# An antibody Fv against a bacterial mobilization protein

Target, a bacterial mobilization protein: MAETELERAEKRYAQAKARLQALKNREATRQRKLDTRRKVILGGALMDLAERDSNAAAMLDRLIRNLSREQDRKAFTEWETPSPVPTDEDAS

Starting Fv, numbered sequentially along each chain: VH: QVQLKQSGPGLVQPGGSLSITCTVSGFSLSHSYIHWVRQSPGKGLEWLGVIEADNYKDYNTPFTSRLSINKDNSKSQVFFKMNSLQSNDTAIYYCARSSGGFRYALAYWGQGTLVTVSA VL: DIQMTQSPVILSVSPGERVSFSCRASQSILDYLHWYQQRTNGSPRLLIKYAKKLESGIPSRFSGSGSGTDFTLSINSVESEDIADYYCQQDNRDPDTFGAGTKLELK

Predicted complex (target, then binder):
Amino acid sequence: MAETELERAEKRYAQAKARLQALKNREATRQRKLDTRRKVILGGALMDLAERDSNAAAMLDRLIRNLSREQDRKAFTEWETPSPVPTDEDAS
Amino acid sequence: QVQLKQSGPGLVQPGGSLSITCTVSGFSLSHSYIHWVRQSPGKGLEWLGVIEADNYKDYNTPFTSRLSINKDNSKSQVFFKMNSLQSNDTAIYYCARSSGGFRYALAYWGQGTLVTVSA
Amino acid sequence: DIQMTQSPVILSVSPGERVSFSCRASQSILDYLHWYQQRTNGSPRLLIKYAKKLESGIPSRFSGSGSGTDFTLSINSVESEDIADYYCQQDNRDPDTFGAGTKLELK
């Protein structure tokens, strides 16, 4: 069965629209993955800094204490923020 | 050993100001969190605020307009100031140090300062 | 604010008895609950942190249990030095809040 010129044009448009949407979806996925990677890198950098800078350790404590969602807070039960100094039981 | 020693007045007129100095020893204020808690017959134990290791300050909401907490790390002193006292501010005021980072378990307490607001 | 309700108001016991103090939170505080002892004319003294962890220097007759909203402090054999007021504190959400206390009397 031969396609009409109109049917071929409609098919070409639908195919182009689908290709455009696929490209948009791939770019959105790339941006989400990059955003997630940046967050992981920044988190690690802050934790490293907290091990040698007491102001950074205090800021990290404050960020964790102020988490709003209960599931996020549950992730930090039993958490101990890295610290650049010994505990006060070593002050003698 | 860890110690928190409080100074301060005893008697304040209505509308007056309260100043208490908490002098600490056995630990560094630059790595410690110092809280203020008061105890009254009407409200029991009431958390007032904290000055954190990096000098960040957080006050209980009813007190934000009249409470100021400051410190001098080199003198090992924390300064509590509250303005516009009324009779219901009569209480024993404590400074206390939390154990363990961002958690507010108060392991070490000052001896308390009795503050009476009388007409 | 999270309300902390302690019961009973007064506990009267004989030396050597087991006693339990109840603390209830108005909403979940996970395990962010601390227990304090206050003797007459004294400052509060931390006994138990994070619901169950005994603070250094506190006698082993003290223990804590519970999570979420219902918490218990227990003394398995009361001694005369345990006569005091007992308070719970939550630090899950700002502001920190305390219970009204339970008085332990020797009888």

Every structure and every judgment about binding here comes from computation, not from experiment.

## The CDR3 loops at target R65 and R73

H:Y104L + L:R93K comes out far behind the starting design in the prediction (H: and L: mark the heavy and light chains; target residues have no prefix). H:Y104 lies against R65 and hydrogen bonds to it, while L:R93 hydrogen bonds to the S68 backbone. Leucine lacks the ring and hydroxyl, and lysine offers fewer hydrogen-bonding geometries than arginine. The variant cannot be placed reliably on the target, and either change could be responsible.

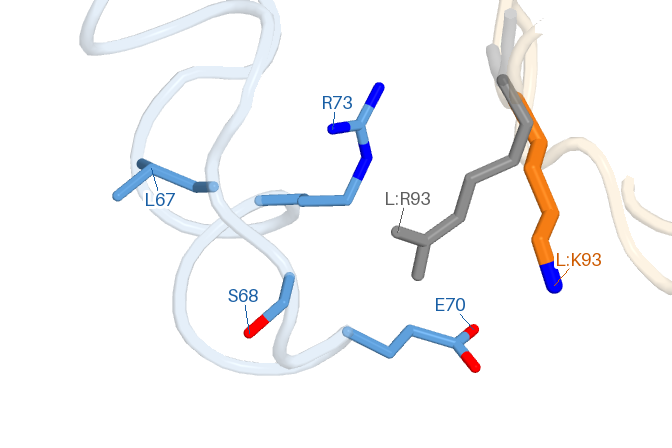
L:R93K overlaid on the starting pose near S68 and R73, with the old side chain gray, the new one orange and target residues blue. The close-ups each come from a single predicted structure, whose polar contacts are dashed; the text follows the consensus of the predictions, so the two can differ.

H:H31Y + H:R103D + H:Y104F + L:N92Y also falls far behind the start. Originally, H:H31 rests on V85, H:R103 grazes F76 through W79, and H:Y104 and L:N92 hydrogen bond to R65 and R73, respectively. An aspartate near E78 might be repelled, but with no dependable model of the complex, that is a guess.

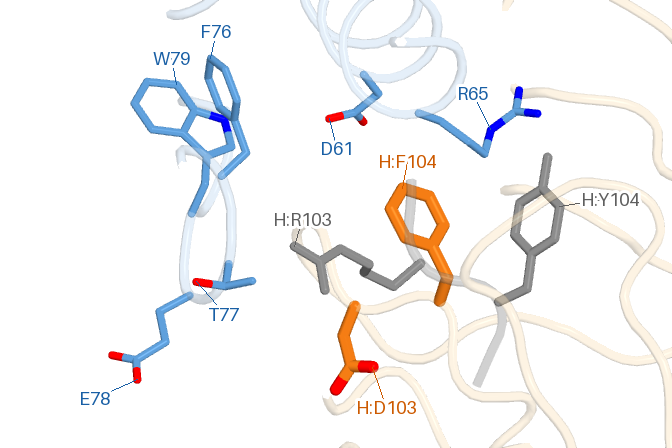
H:R103D + H:Y104F overlaid on the starting pose, with R65 and F76 through W79.

## The flanks at target D88, K74 and R62

With H:R97Y + L:L30R, the prediction drops far below the start. Tyrosine cannot reproduce the H:R97 salt bridge to D88, and arginine brings positive charge to where leucine packs against E70 and K74. Both are plausible costs, though no clear binding mode emerges.

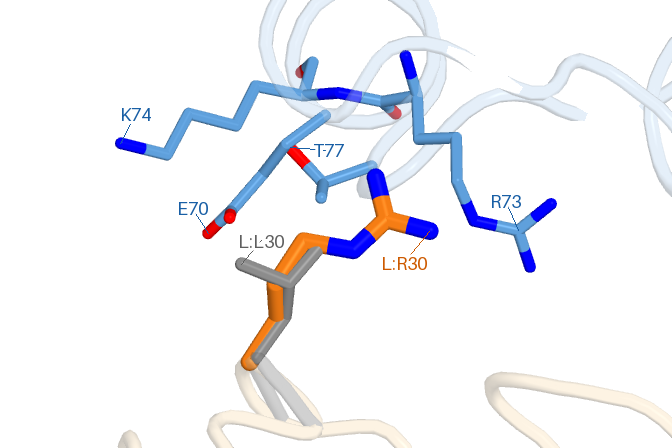
L:L30R overlaid on the starting pose beside E70, R73, K74 and T77.

H:Y56L + L:L30Q likewise trails the start by a wide margin. It removes the ring lying against R62 and makes the side chain facing E70 and K74 polar. The new contacts are uncertain, but both sites may prefer nonpolar surface fitted against these long target side chains.

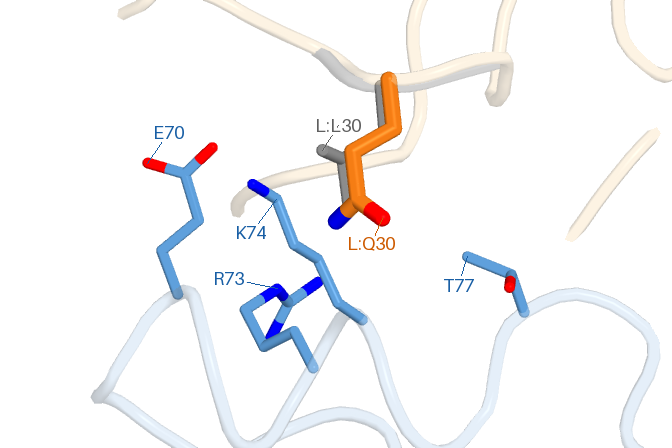
L:L30Q overlaid on the starting pose near E70 and K74.

## The light chain at target E70 and R73

L:S28A + L:N92Y comes out ahead in the prediction and becomes the current lead. L:Y92 keeps the backbone hydrogen bond to R73 and trades asparagine's side-chain bond for packing, a natural role for a ring beside arginine. L:A28 gives up only a glancing contact with E70. Elsewhere, L:Y32 gains packing on R73 and L:K49 a salt bridge to E89, while H:Y33 loses its hydrogen bond to D61. The added cover around R73 may explain the gain, though neither substitution is tested alone.

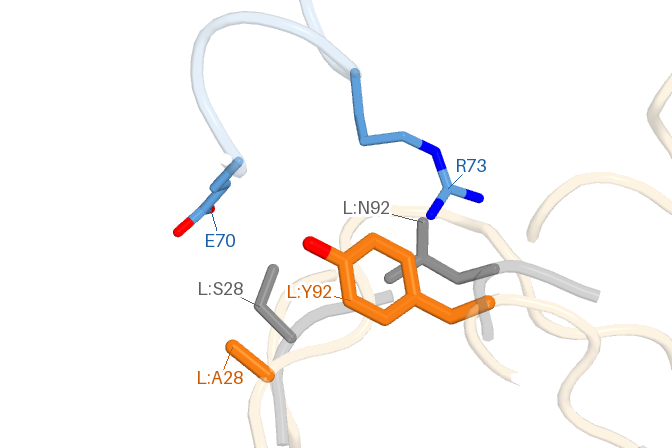
L:S28A + L:N92Y with E70 and R73.

## The heavy chain along the target helix at R62 and R65

H:Y56I + H:Y104M lands far behind the current lead. The two tyrosines lie against R62 and R65, and without them the Fv has no convincing placement. The loss of flat aromatic faces against these arginines is a reasonable explanation.

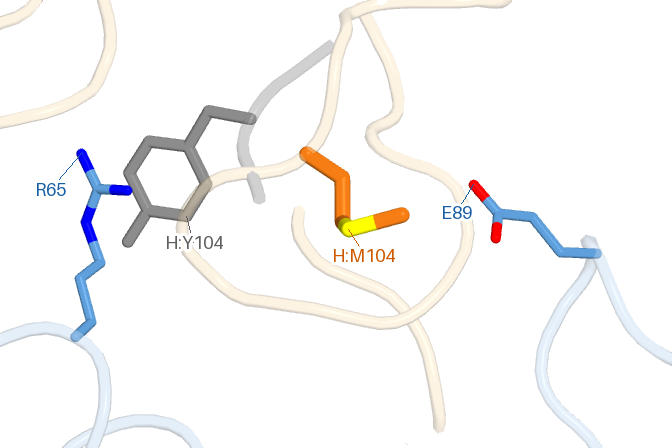
H:Y104M overlaid on the current lead's pose, with R65 and E89.

H:Y104M + L:A28S comes out behind as well. The restored serine hydrogen bonds to E70, but methionine keeps neither the packing nor the hydrogen bond with R65. The Fv shifts: H:Y33 regains D61, yet H:F102 leaves I64 and R65, the D88 salt bridge breaks, and H:R103 approaches the like-charged R65. This suggests that the ring at H:104 helps hold the loop in register.

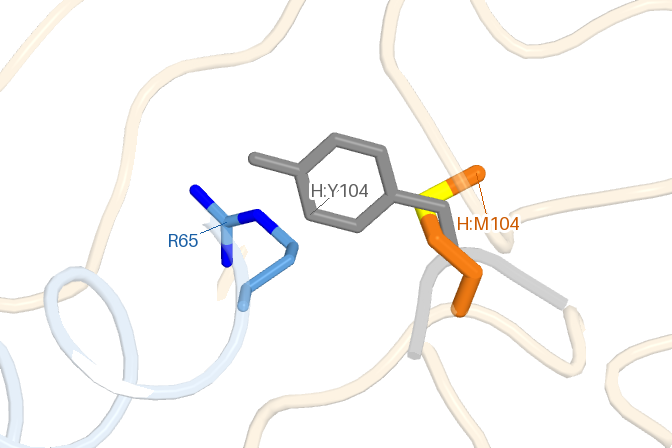
H:Y104M beside R65.

H:E52Y + H:F102H moves ahead in the prediction and is carried forward. H:Y52 exchanges a salt bridge with R62 for packing on A58 and R62. H:H102 retains phenylalanine's contacts with D61, I64 and R65, adds packing on F76, and uses its polar ring to hydrogen bond to the F76 and W79 backbones. H:Y33 now engages A58 and D61, although the H:Y104 hydrogen bond and the L:K49 salt bridge disappear. The closer fit appears to outweigh the lost charge pairs.

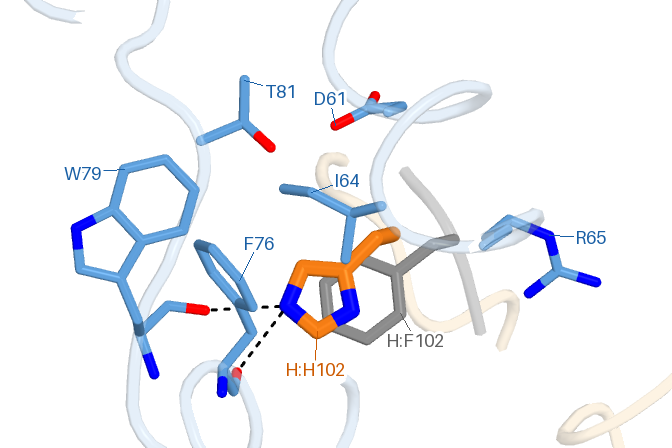
H:F102H among D61, I64, R65, F76 and W79.

## CDR-H1 and the target's C-terminal tail

H:S30T + H:H31Y + H:S32Y + H:Y104F comes out ahead and takes over as the current lead. H:Y31 keeps histidine's contact with S54 and extends onto P84 and V85, nonpolar partners that suit a larger ring. H:T30 preserves a backbone hydrogen bond to S54, and H:Y32 newly brushes V85, P86 and D88. H:F104 still covers R65, so its hydroxyl seems dispensable here. The new tail contacts may offset losses that include the H:H102 bond to W79. H:H31Y and H:Y104F both appeared in an earlier variant that fell far behind, which shows how little a combined result says about each member.

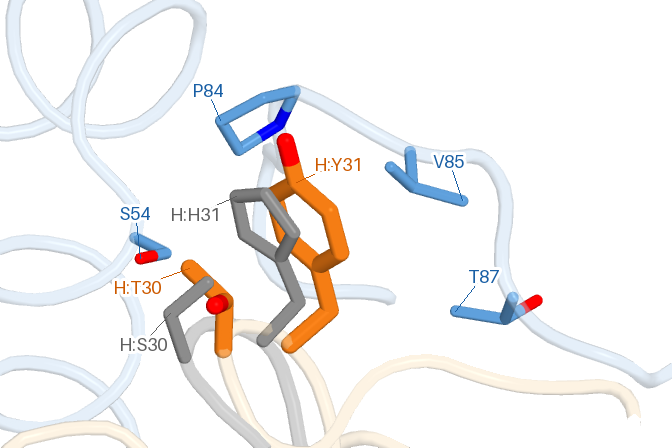
H:S30T + H:H31Y with S54, P84 and V85.

H:Y33K + H:R97Y falls behind in the prediction. Lysine forms a salt bridge with D61 but gives up tyrosine's packing on A58 and D61. H:Y97 loses the salt bridge to D88 and finds no lasting partner. One charge pair replaces another while packing is lost, apparently a poor trade.

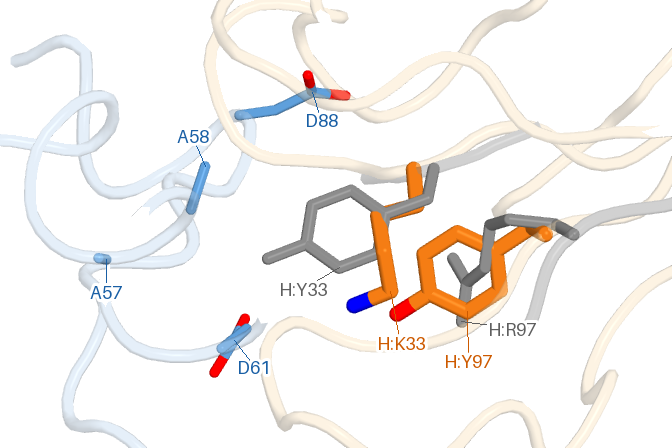
H:Y33K + H:R97Y with A58, D61 and D88.

## The aromatic contacts at target R73, A58 and R65

The prediction puts H:S99G + H:G101E + L:Y32L + L:Y92F behind the current lead. L:F92 maintains the R73 contacts and adds E70, but L:L32 only skims R73, where tyrosine covered both R73 and T77. The heavy-chain positions lose faint contacts with D88 and D61, and H:H102 also lets go of D61. The missing L:Y32 ring could be the cause, as could a glutamate introduced near D61.

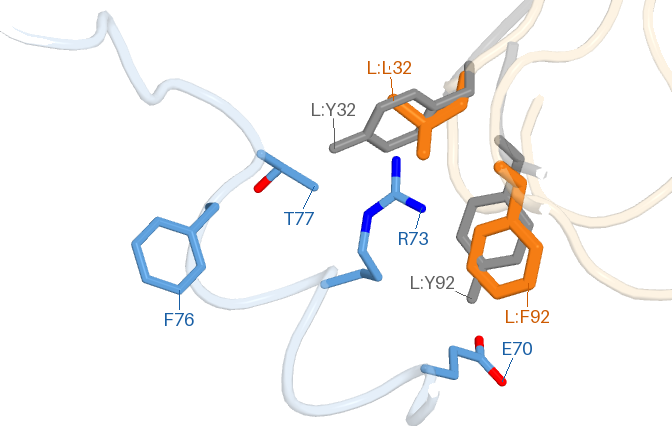
L:Y32L + L:Y92F with E70, R73 and T77.

H:Y52W + H:A53Y + H:F104Q + L:E55L comes out far behind. Yet H:W52 spreads from A58 to R65, and H:Y53 packs on S54, A57 and A58 and hydrogen bonds to D61, where alanine hardly reached the helix. H:Q104 still meets R65, and L:L55 just reaches E89 and D90. H:Y33, however, loses A58 and D61, perhaps crowded out by its larger neighbors. The contacts do not explain so large a drop.

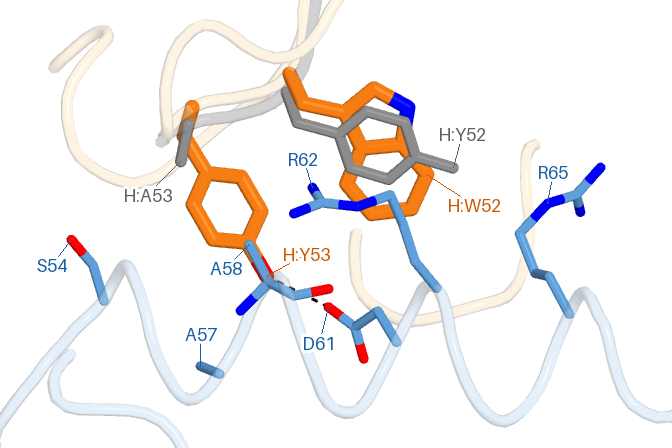
H:Y52W + H:A53Y with S54, A58, D61, R62 and R65.

H:R103S + H:F104L also trails the current lead. Serine loses arginine's hydrogen bond to the T77 backbone, presumably for lack of reach. Leucine still packs against R65, but cannot offer the cation–π interaction available to a ring. Either difference could matter.

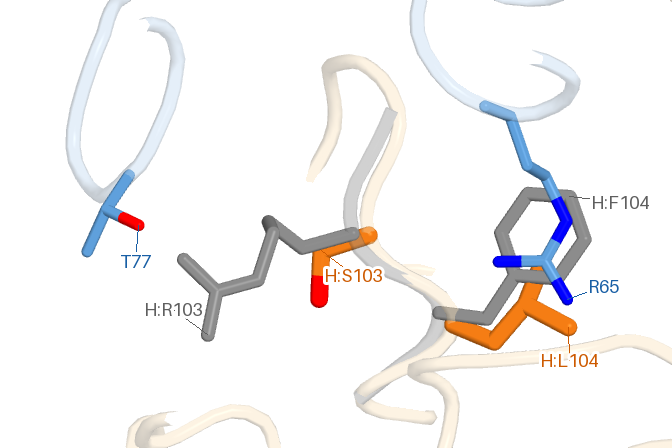
H:R103S + H:F104L with R65 and T77.

## The rim at the target's tail and E70

H:Y31R + H:Y52R + H:S99R + L:L30V ends up far behind in the prediction. Arginines replace the rings lying on P84 and V85 and on A58 and R62, along with a serine near D88. Valine shortens a side chain that spans E70, R73, K74 and T77. No trustworthy complex results, so lost packing and repulsion from R62 and R65 remain hypotheses.

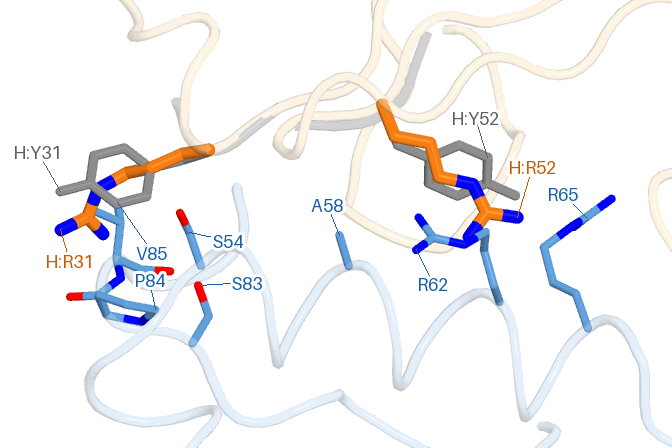
H:Y31R + H:Y52R overlaid on the current lead's pose, with A58, R62, P84 and V85.

H:S99T + L:A28S comes out about level, and the current lead stays. Two glancing contacts become hydrogen bonds, one between the H:T99 and D88 backbones and one from L:S28 to E70, while L:Y32 loses its packing on R73. These changes may cancel, or bonds at the rim may gain little over bonds to water.

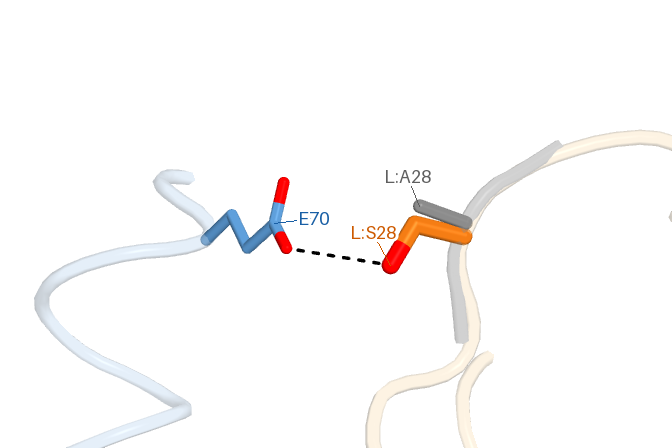
L:A28S beside E70.

## The whole interface

The best design carries H:S30T + H:H31Y + H:S32Y + H:E52Y + H:F102H + H:Y104F + L:S28A + L:N92Y. It comes out far ahead of the start in the prediction, with moderate confidence in its modelled interface.

Final Fv: VH: QVQLKQSGPGLVQPGGSLSITCTVSGFSLTYYYIHWVRQSPGKGLEWLGVIYADNYKDYNTPFTSRLSINKDNSKSQVFFKMNSLQSNDTAIYYCARSSGGHRFALAYWGQGTLVTVSA VL: DIQMTQSPVILSVSPGERVSFSCRASQAILDYLHWYQQRTNGSPRLLIKYAKKLESGIPSRFSGSGSGTDFTLSINSVESEDIADYYCQQDYRDPDTFGAGTKLELK

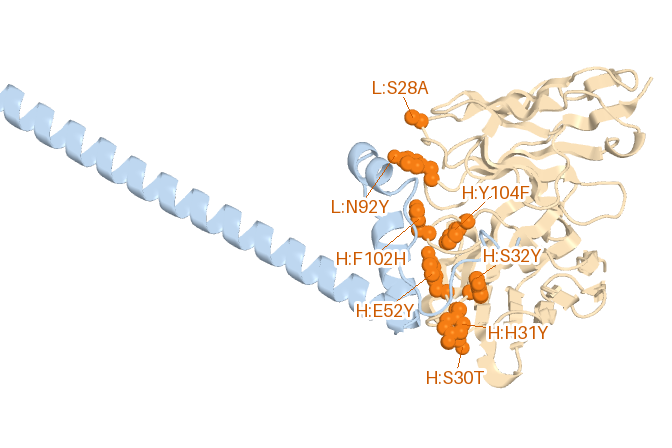
The final complex, with the target pale blue, the binder pale orange and side chains that differ from the start as orange spheres.

The predictions favor aromatic rings against the target's arginines: H:Y52 and H:Y56 on R62, phenylalanine or tyrosine at H:104 on R65, and L:Y32 and L:Y92 on R73. They also favor rings that both pack and hydrogen bond, with H:Y33 at D61 and H:H102 between the helix and the F76 backbone. Around these, H:Y31 covers P84 and V85, L:L30 supplies nonpolar surface from E70 to T77, and H:R103 reaches the T77 backbone. The favored design retains salt bridges from H:D54 to R62, from L:D94 and L:D96 to R65, and from H:R97 to D88.

Because the substitutions always come in groups, preferences at single positions are inferences. With that caveat, the predictions argue against nonaromatic residues at H:56 or H:104, replacing L:L30 or H:R97, crowding H:52 and H:53 with larger rings, and swapping interface tyrosines for lysine or arginine.